# Mutating a nanobody against a MAP3K5-like protein

The target was an amniote mitogen-activated protein kinase kinase kinase 5-like protein, possibly just one domain of it.

Target sequence: MKIETNRLLEELVQKEKELQALLCQAIEEKDQEIKHLKLKSQPIDIPGLPACHLNSPGANTEDSELTEWLRENGADEDTISRFLAEDYSLADVLYYVTRDDLKCLRLRGGMLCTLWKAITDFRDKQT

Starting nanobody: EVQLVESGGGLVQAGGSLRLSCVASGIPISTADIAWYRQPPGNERDWVATIVDHTTDYADSVKGRFTVSRDNAKNTLYLQMNSLEPEDTATYYCWDLENDIWGQGTLVTVSS

Computed backbone of the complex, before any changes:
Amino acid sequence: MKIETNRLLEELVQKEKELQALLCQAIEEKDQEIKHLKLKSQPIDIPGLPACHLNSPGANTEDSELTEWLRENGADEDTISRFLAEDYSLADVLYYVTRDDLKCLRLRGGMLCTLWKAITDFRDKQT
Amino acid sequence: EVQLVESGGGLVQAGGSLRLSCVASGIPISTADIAWYRQPPGNERDWVATIVDHTTDYADSVKGRFTVSRDNAKNTLYLQMNSLEPEDTATYYCWDLENDIWGQGTLVTVSS
């Protein structure tokens, strides 16, 4: 009875992890589709956004801004590399990234919490 | 609707142990992503421990001494604190990452 219960609990946790991996994959596929659609769209003048966000070939300025912000919040080089691999801009992170998006980066829990708190604190001040 | 209530704080001598509780209402603790933070007197809140997607992580300063666990029947998250040091003196909070909800805190004082 107790051995069977422990086995069932382990199976449930494993299945939940598998479902989470599938969700992250689906989110990544949807994010890539959204990025593809953004590249096909005409640039839009958005008040308050840097022009380099919309028009920078190579995106070095956007990478530098994001990298600096991440380092200010304690990110290590591995964390920075994971963000850059997803082609996030700093504006994407501050305004649009969700908690599920961050979880798909597979960060340590402490780094996830620190960055999510920094994002939510930023967003709270926008009101 | 969503509420977190911490308890179990108190005065303990260095080397002692305490177990903190974070009782959740309005969310199931079994699927919640929760972090423990602490605020030493006169300082900002520091991250202590996290449970996200059933994976725990700990700040280096508490690793090996603190343990997070869930009791789903009581909808409660625990922080077991062993080998306490005076530097662990703080108000301890739990934080629900999804809803951005904090508990009221529970004070832990570790005397030398």

All structures and effects here came from computation, not measurement, and real binding may differ. Residues are numbered sequentially along each chain, not by an antibody scheme.

The starting nanobody sat on a largely helical, basic surface. Its Asp33, Asp53, Asp57 and Glu98 formed salt bridges among the target's Arg99, Lys103 and Arg108. Its framework and CDR2 covered target Gly109 and Gly110, while Trp95 and Leu97 in CDR3 lay against target Cys113 and Trp116. Every mutation below was in the nanobody, and each mutant was compared with the working design, the best so far.

1. Asp33→His + Asp57→Asn was strongly disfavored by the calculation. Asp33 in CDR1 had paired with target Arg99 and Lys103, and Asp57 in CDR2 with Arg108. The mutant had no reliable pose, plausibly because it had lost negative charges that anchored it to this basic surface.

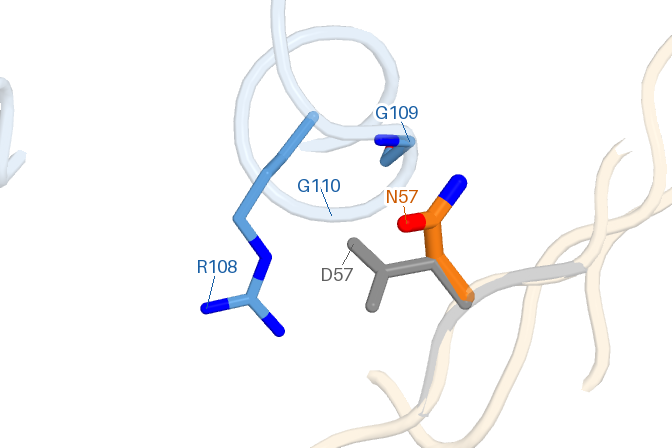
Asp57→Asn on the earlier pose near target Arg108, Gly109 and Gly110, with the old side chain gray, the new one orange and target residues blue. The close-ups each come from a single predicted structure, whose polar contacts are dashed; some don't hold up in repeat predictions, and the text doesn't count them.

2. Thr50→Val ranked higher and became the working design. This CDR2 position kept its contact with target Gly109 and added Cys113. Exchanging a hydroxyl for a methyl group probably suited this nonpolar patch while barely altering shape.

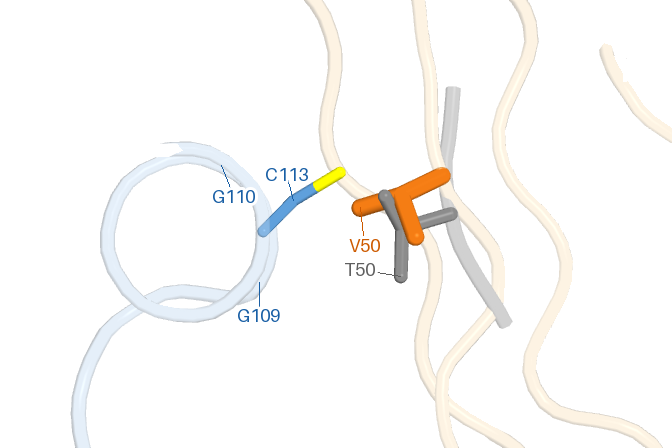
Thr50→Val beside target Gly109, Gly110 and Cys113.

3. With Val50→Thr + Leu97→Phe, computed binding went down sharply. Position 50 gave up target Cys113. Phe97 reached further, to target Arg99, Lys103 and Leu112, but lacked the backbone hydrogen bond to Trp116, and the binder's Asp57 slipped off the glycines. The ring may have pushed the interface apart, although the reversal at 50 could share the blame.

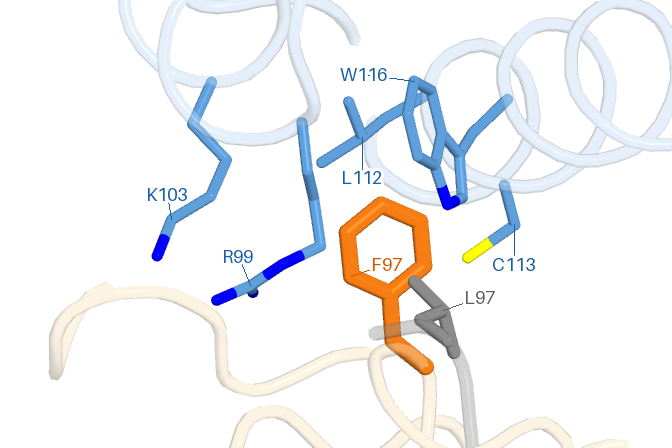
Leu97→Phe among target Arg99, Lys103, Leu112, Cys113 and Trp116.

4. Val50→Leu + Asp57→Trp underperformed badly in silico, yielding no dependable pose. Both side chains grew where CDR2 fitted closely against target Gly109, and tryptophan could not replace the salt bridge to Arg108. Crowding, lost charge or both may have been responsible.

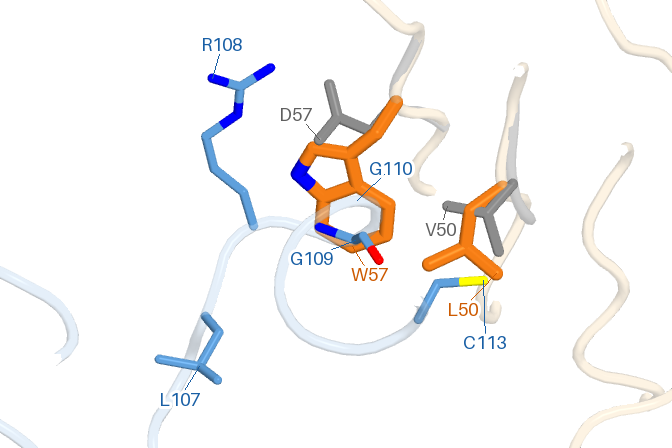
Val50→Leu + Asp57→Trp on the earlier pose, near target Arg108, Gly109, Gly110 and Cys113.

5. Asp33→Gly + His54→Asp + Asp100→Tyr ranked far lower and could not be placed with confidence. Gly33 offered nothing to target Arg99 and Lys103, and Asp54 put an acid where histidine had hydrogen-bonded to target Glu16. Any benefit from removing the CDR3 charge near target Asp124 was hidden.

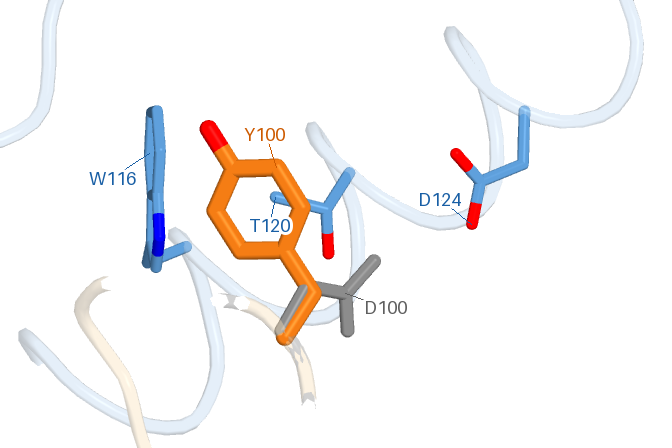
Asp100→Tyr on the earlier pose, near target Trp116, Thr120 and Asp124.

6. The predicted effect of Thr31→Val + Val52→Leu was positive, and both mutations were carried forward. Position 31 in CDR1 had no lasting target contact before or after, and Leu52 in CDR2 touched target Leu112 just as valine had. The binder's Trp47 gained target Gly109, but other contacts disappeared, leaving the improvement unexplained.

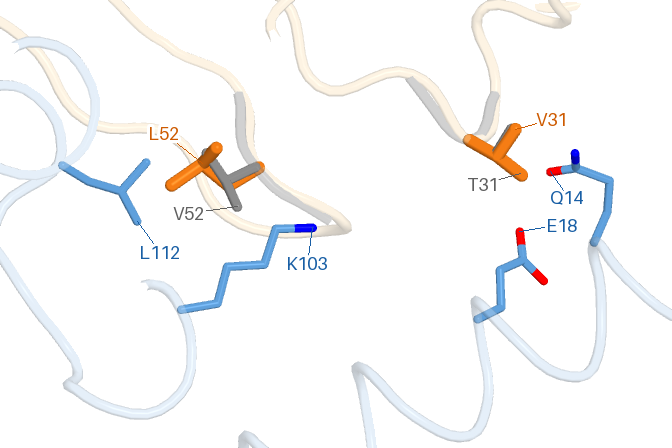
Thr31→Val + Val52→Leu, with the old binder laid onto the new pose, near target Gln14, Glu18, Lys103 and Leu112.

7. Ser30→Phe + Asp57→Thr + Asp100→Gln was disfavored by the calculation. Phe30 in CDR1 found target Leu9 and Leu12, and Gln100 traded nearby like charges for contact with Thr120. Thr57, however, only grazed the target's glycines and lost the hydrogen bond to the Gly109 backbone, which may have outweighed those gains.

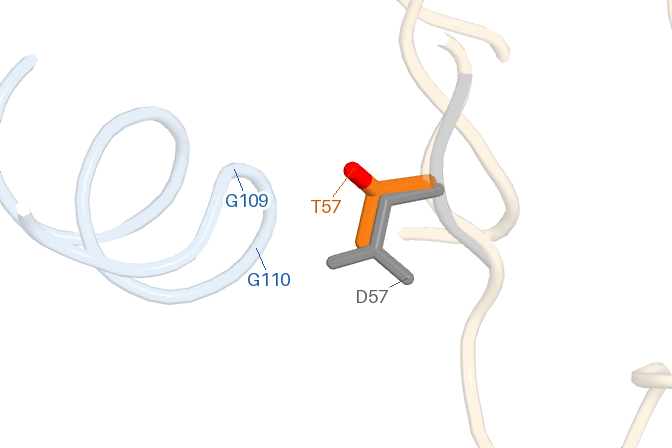
Asp57→Thr, with the old binder laid onto the new pose, beside target Gly109 and Gly110.

8. Asp53→Lys sent computed binding down steeply. This CDR2 aspartate had formed a salt bridge with target Lys103, whereas lysine held no consistent contact. Reversing the charge probably turned attraction into repulsion.

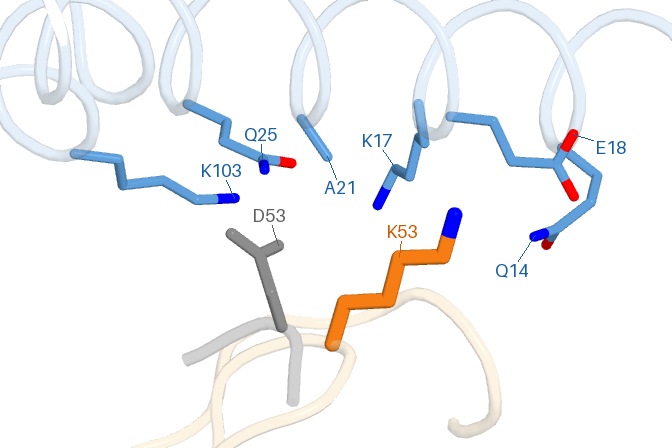
Asp53→Lys with target Lys17, Glu18 and Lys103 among the surrounding residues.

9. Asp100→Thr left the ranking essentially unchanged and was not kept. Aspartate had sat near target Asp121 and Asp124, while neutral threonine nestled against Trp116 and Thr120. Losses elsewhere, including the contact of the binder's Trp95 with target Cys113, may have offset that relief.

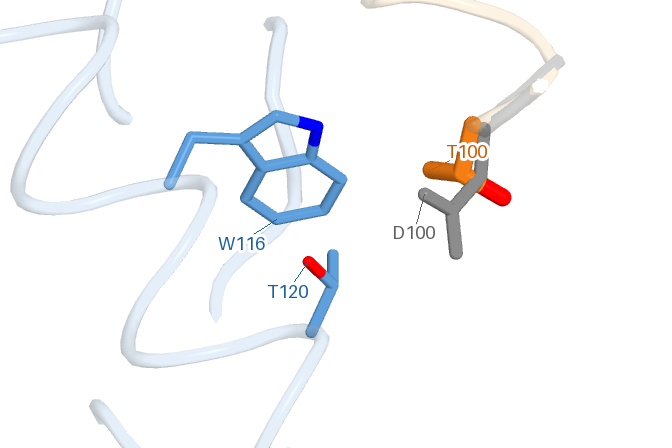
Asp100→Thr, with the old binder laid onto the new pose, beside target Trp116 and Thr120.

10. Tyr58→Trp + Trp95→Glu + Leu97→Ile ranked much lower, and the pose moved. Glu95 paired with target Arg99 but abandoned the tryptophan's contacts with Cys113, Trp116 and Lys117. Ile97 lost its hold on Trp116, Trp58 in CDR2 made no stable contact, and the binder's Asp33 lost its salt bridges. A new charge pair was apparently poor compensation for CDR3's hydrophobic packing.

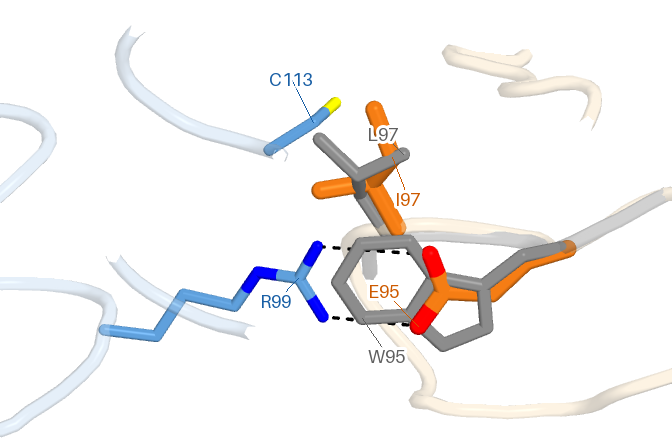
Trp95→Glu + Leu97→Ile, with the old binder laid onto the new pose, near target Arg99 and Cys113.

11. For Glu98→Leu, the predicted effect was negative. Leucine still rested against target Arg99 but could not form glutamate's salt bridge, the likeliest cost in this setting.

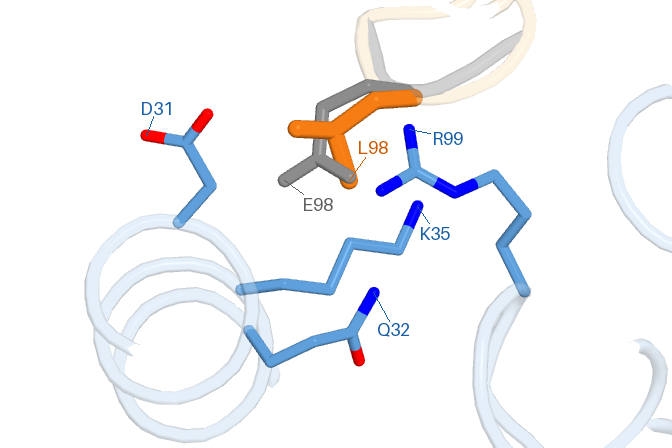
Glu98→Leu, with the old binder laid onto the new pose, near target Gln32, Lys35 and Arg99.

12. Pro28→Ser + Glu98→Leu + Asp100→Thr outperformed the working design in silico and replaced it. Position 28 in CDR1 made no persistent contact either way. Leu98 leaned on target Arg99, Thr100 met Trp116 and Thr120, and the binder's Tyr37 gained a hydrogen bond to the target's Cys113 backbone. Neither CDR3 mutation had helped alone, so the gain seemed to depend on their combination, on Ser28, or on both.

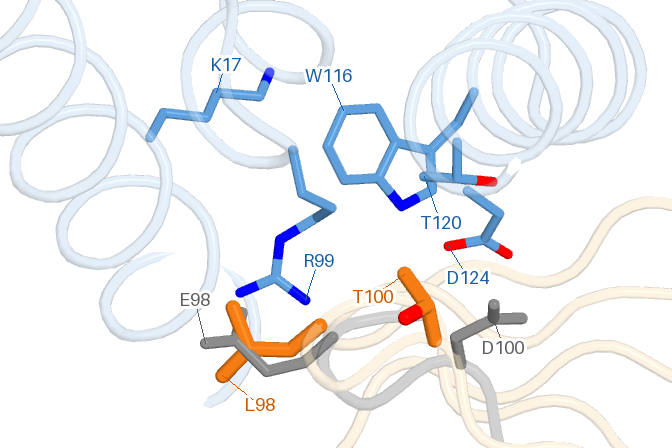
Glu98→Leu + Asp100→Thr near target Arg99, Trp116, Thr120 and Asp124.

13. Asp33→Arg + Asp57→Ala + Tyr58→Pro was heavily disfavored by the calculation, and no credible pose emerged. Arg33 brought a positive charge to the site facing target Arg99 and Lys103, while Ala57 could not pair with Arg108. Proline may also have distorted CDR2.

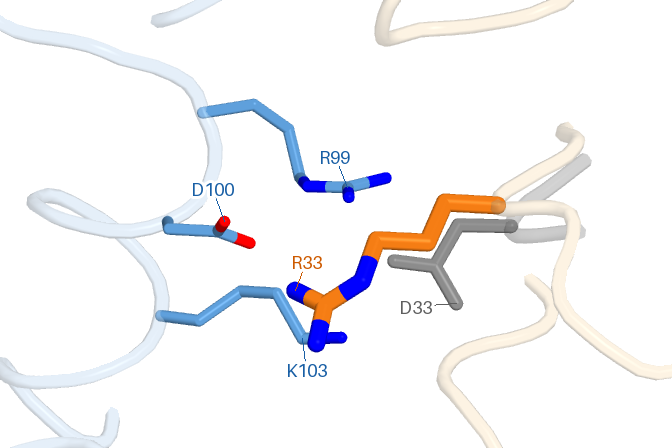
Asp33→Arg on the earlier pose, near target Arg99, Asp100 and Lys103.

14. Val50→Pro + Leu52→Thr ranked lower. Pro50 retained target Gly109 and Cys113, and Thr52 settled against Leu112, which leucine had only brushed. The contacts gave no clear reason for the decline, though proline may have strained the backbone.

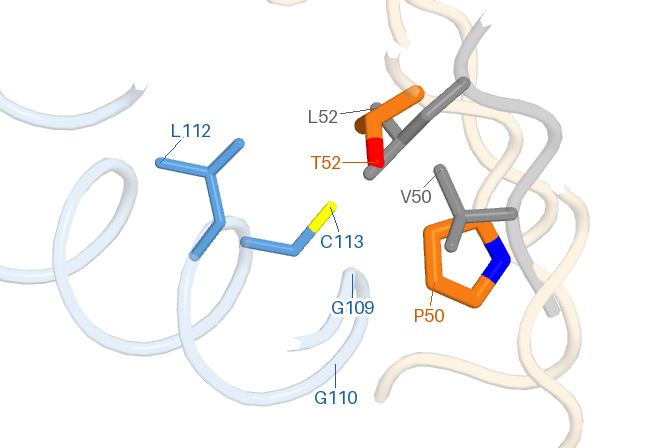
Val50→Pro + Leu52→Thr, with the old binder laid onto the new pose, near target Gly109, Leu112 and Cys113.

15. Thr100→Asp made computed binding fall markedly. Contacts with target Trp116 and Thr120 gave way to a like charge near Asp124, and the binder's Tyr37 lost its hydrogen bond. This single reversal showed that threonine mattered in the current design, although introducing it in mutant 9 had made little difference.

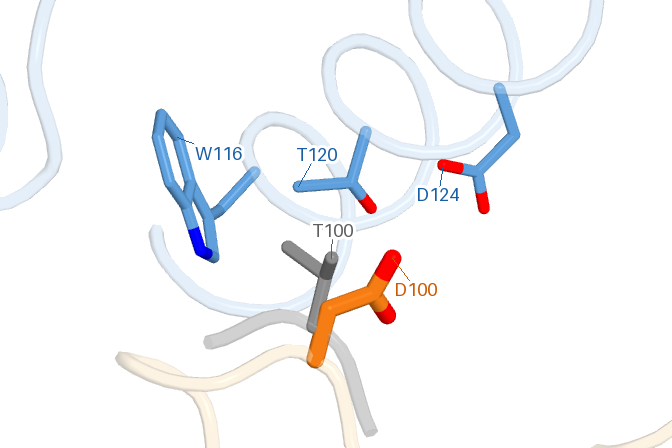
Thr100→Asp near target Trp116, Thr120 and Asp124.

16. Val50→Phe + Leu52→Thr + Leu97→Lys underperformed severely in silico and had no trustworthy pose. Phenylalanine may have been too bulky beside target Gly109, and lysine put a charge where leucine had lain against Cys113 and Trp116. The individual effects could not be separated.

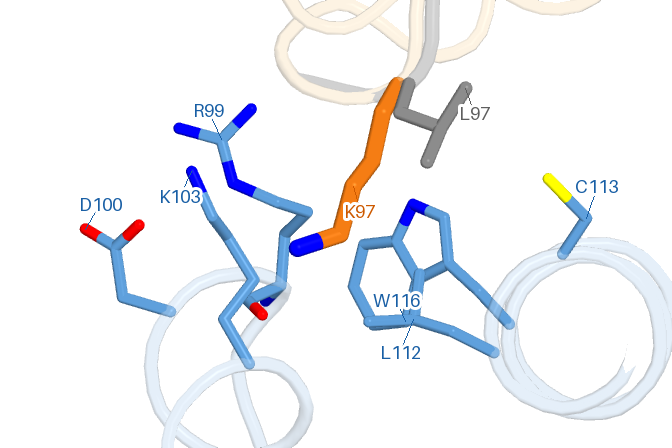
Leu97→Lys on the earlier pose, near target Arg99, Lys103, Cys113 and Trp116.

The best design was mutant 12, carrying Pro28→Ser + Thr31→Val + Thr50→Val + Val52→Leu + Glu98→Leu + Asp100→Thr. It ranked far above the start, with a confidently predicted interface.

Final nanobody: EVQLVESGGGLVQAGGSLRLSCVASGISISVADIAWYRQPPGNERDWVAVILDHTTDYADSVKGRFTVSRDNAKNTLYLQMNSLEPEDTATYYCWDLLNTIWGQGTLVTVSS

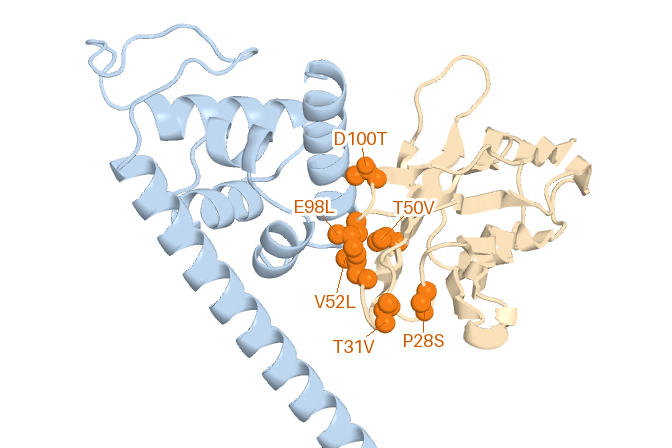
The final complex, with the target pale blue, the binder pale orange and side chains that differ from the start as orange spheres.

For this target, the predictions favor acidic binder residues at 33, 53 and 57, facing target Arg99, Lys103 and Arg108, though only 53 was tested alone. They favor a compact nonpolar valine at 50 against target Gly109 and Cys113. The binder's Trp95 and Leu97 supply hydrophobic packing around target Trp116, supported by framework Tyr37, Trp47 and Trp102. Position 100 is best served by a small neutral residue such as threonine, with Leu98 favored only alongside Ser28 and Thr100. The calculations argue against positive charges facing the basic patch and against restoring an acid near target Asp124. Less certainly, since these mutations came in groups, they disfavor extra bulk at 50 or 57 and charged residues at 95 or 97.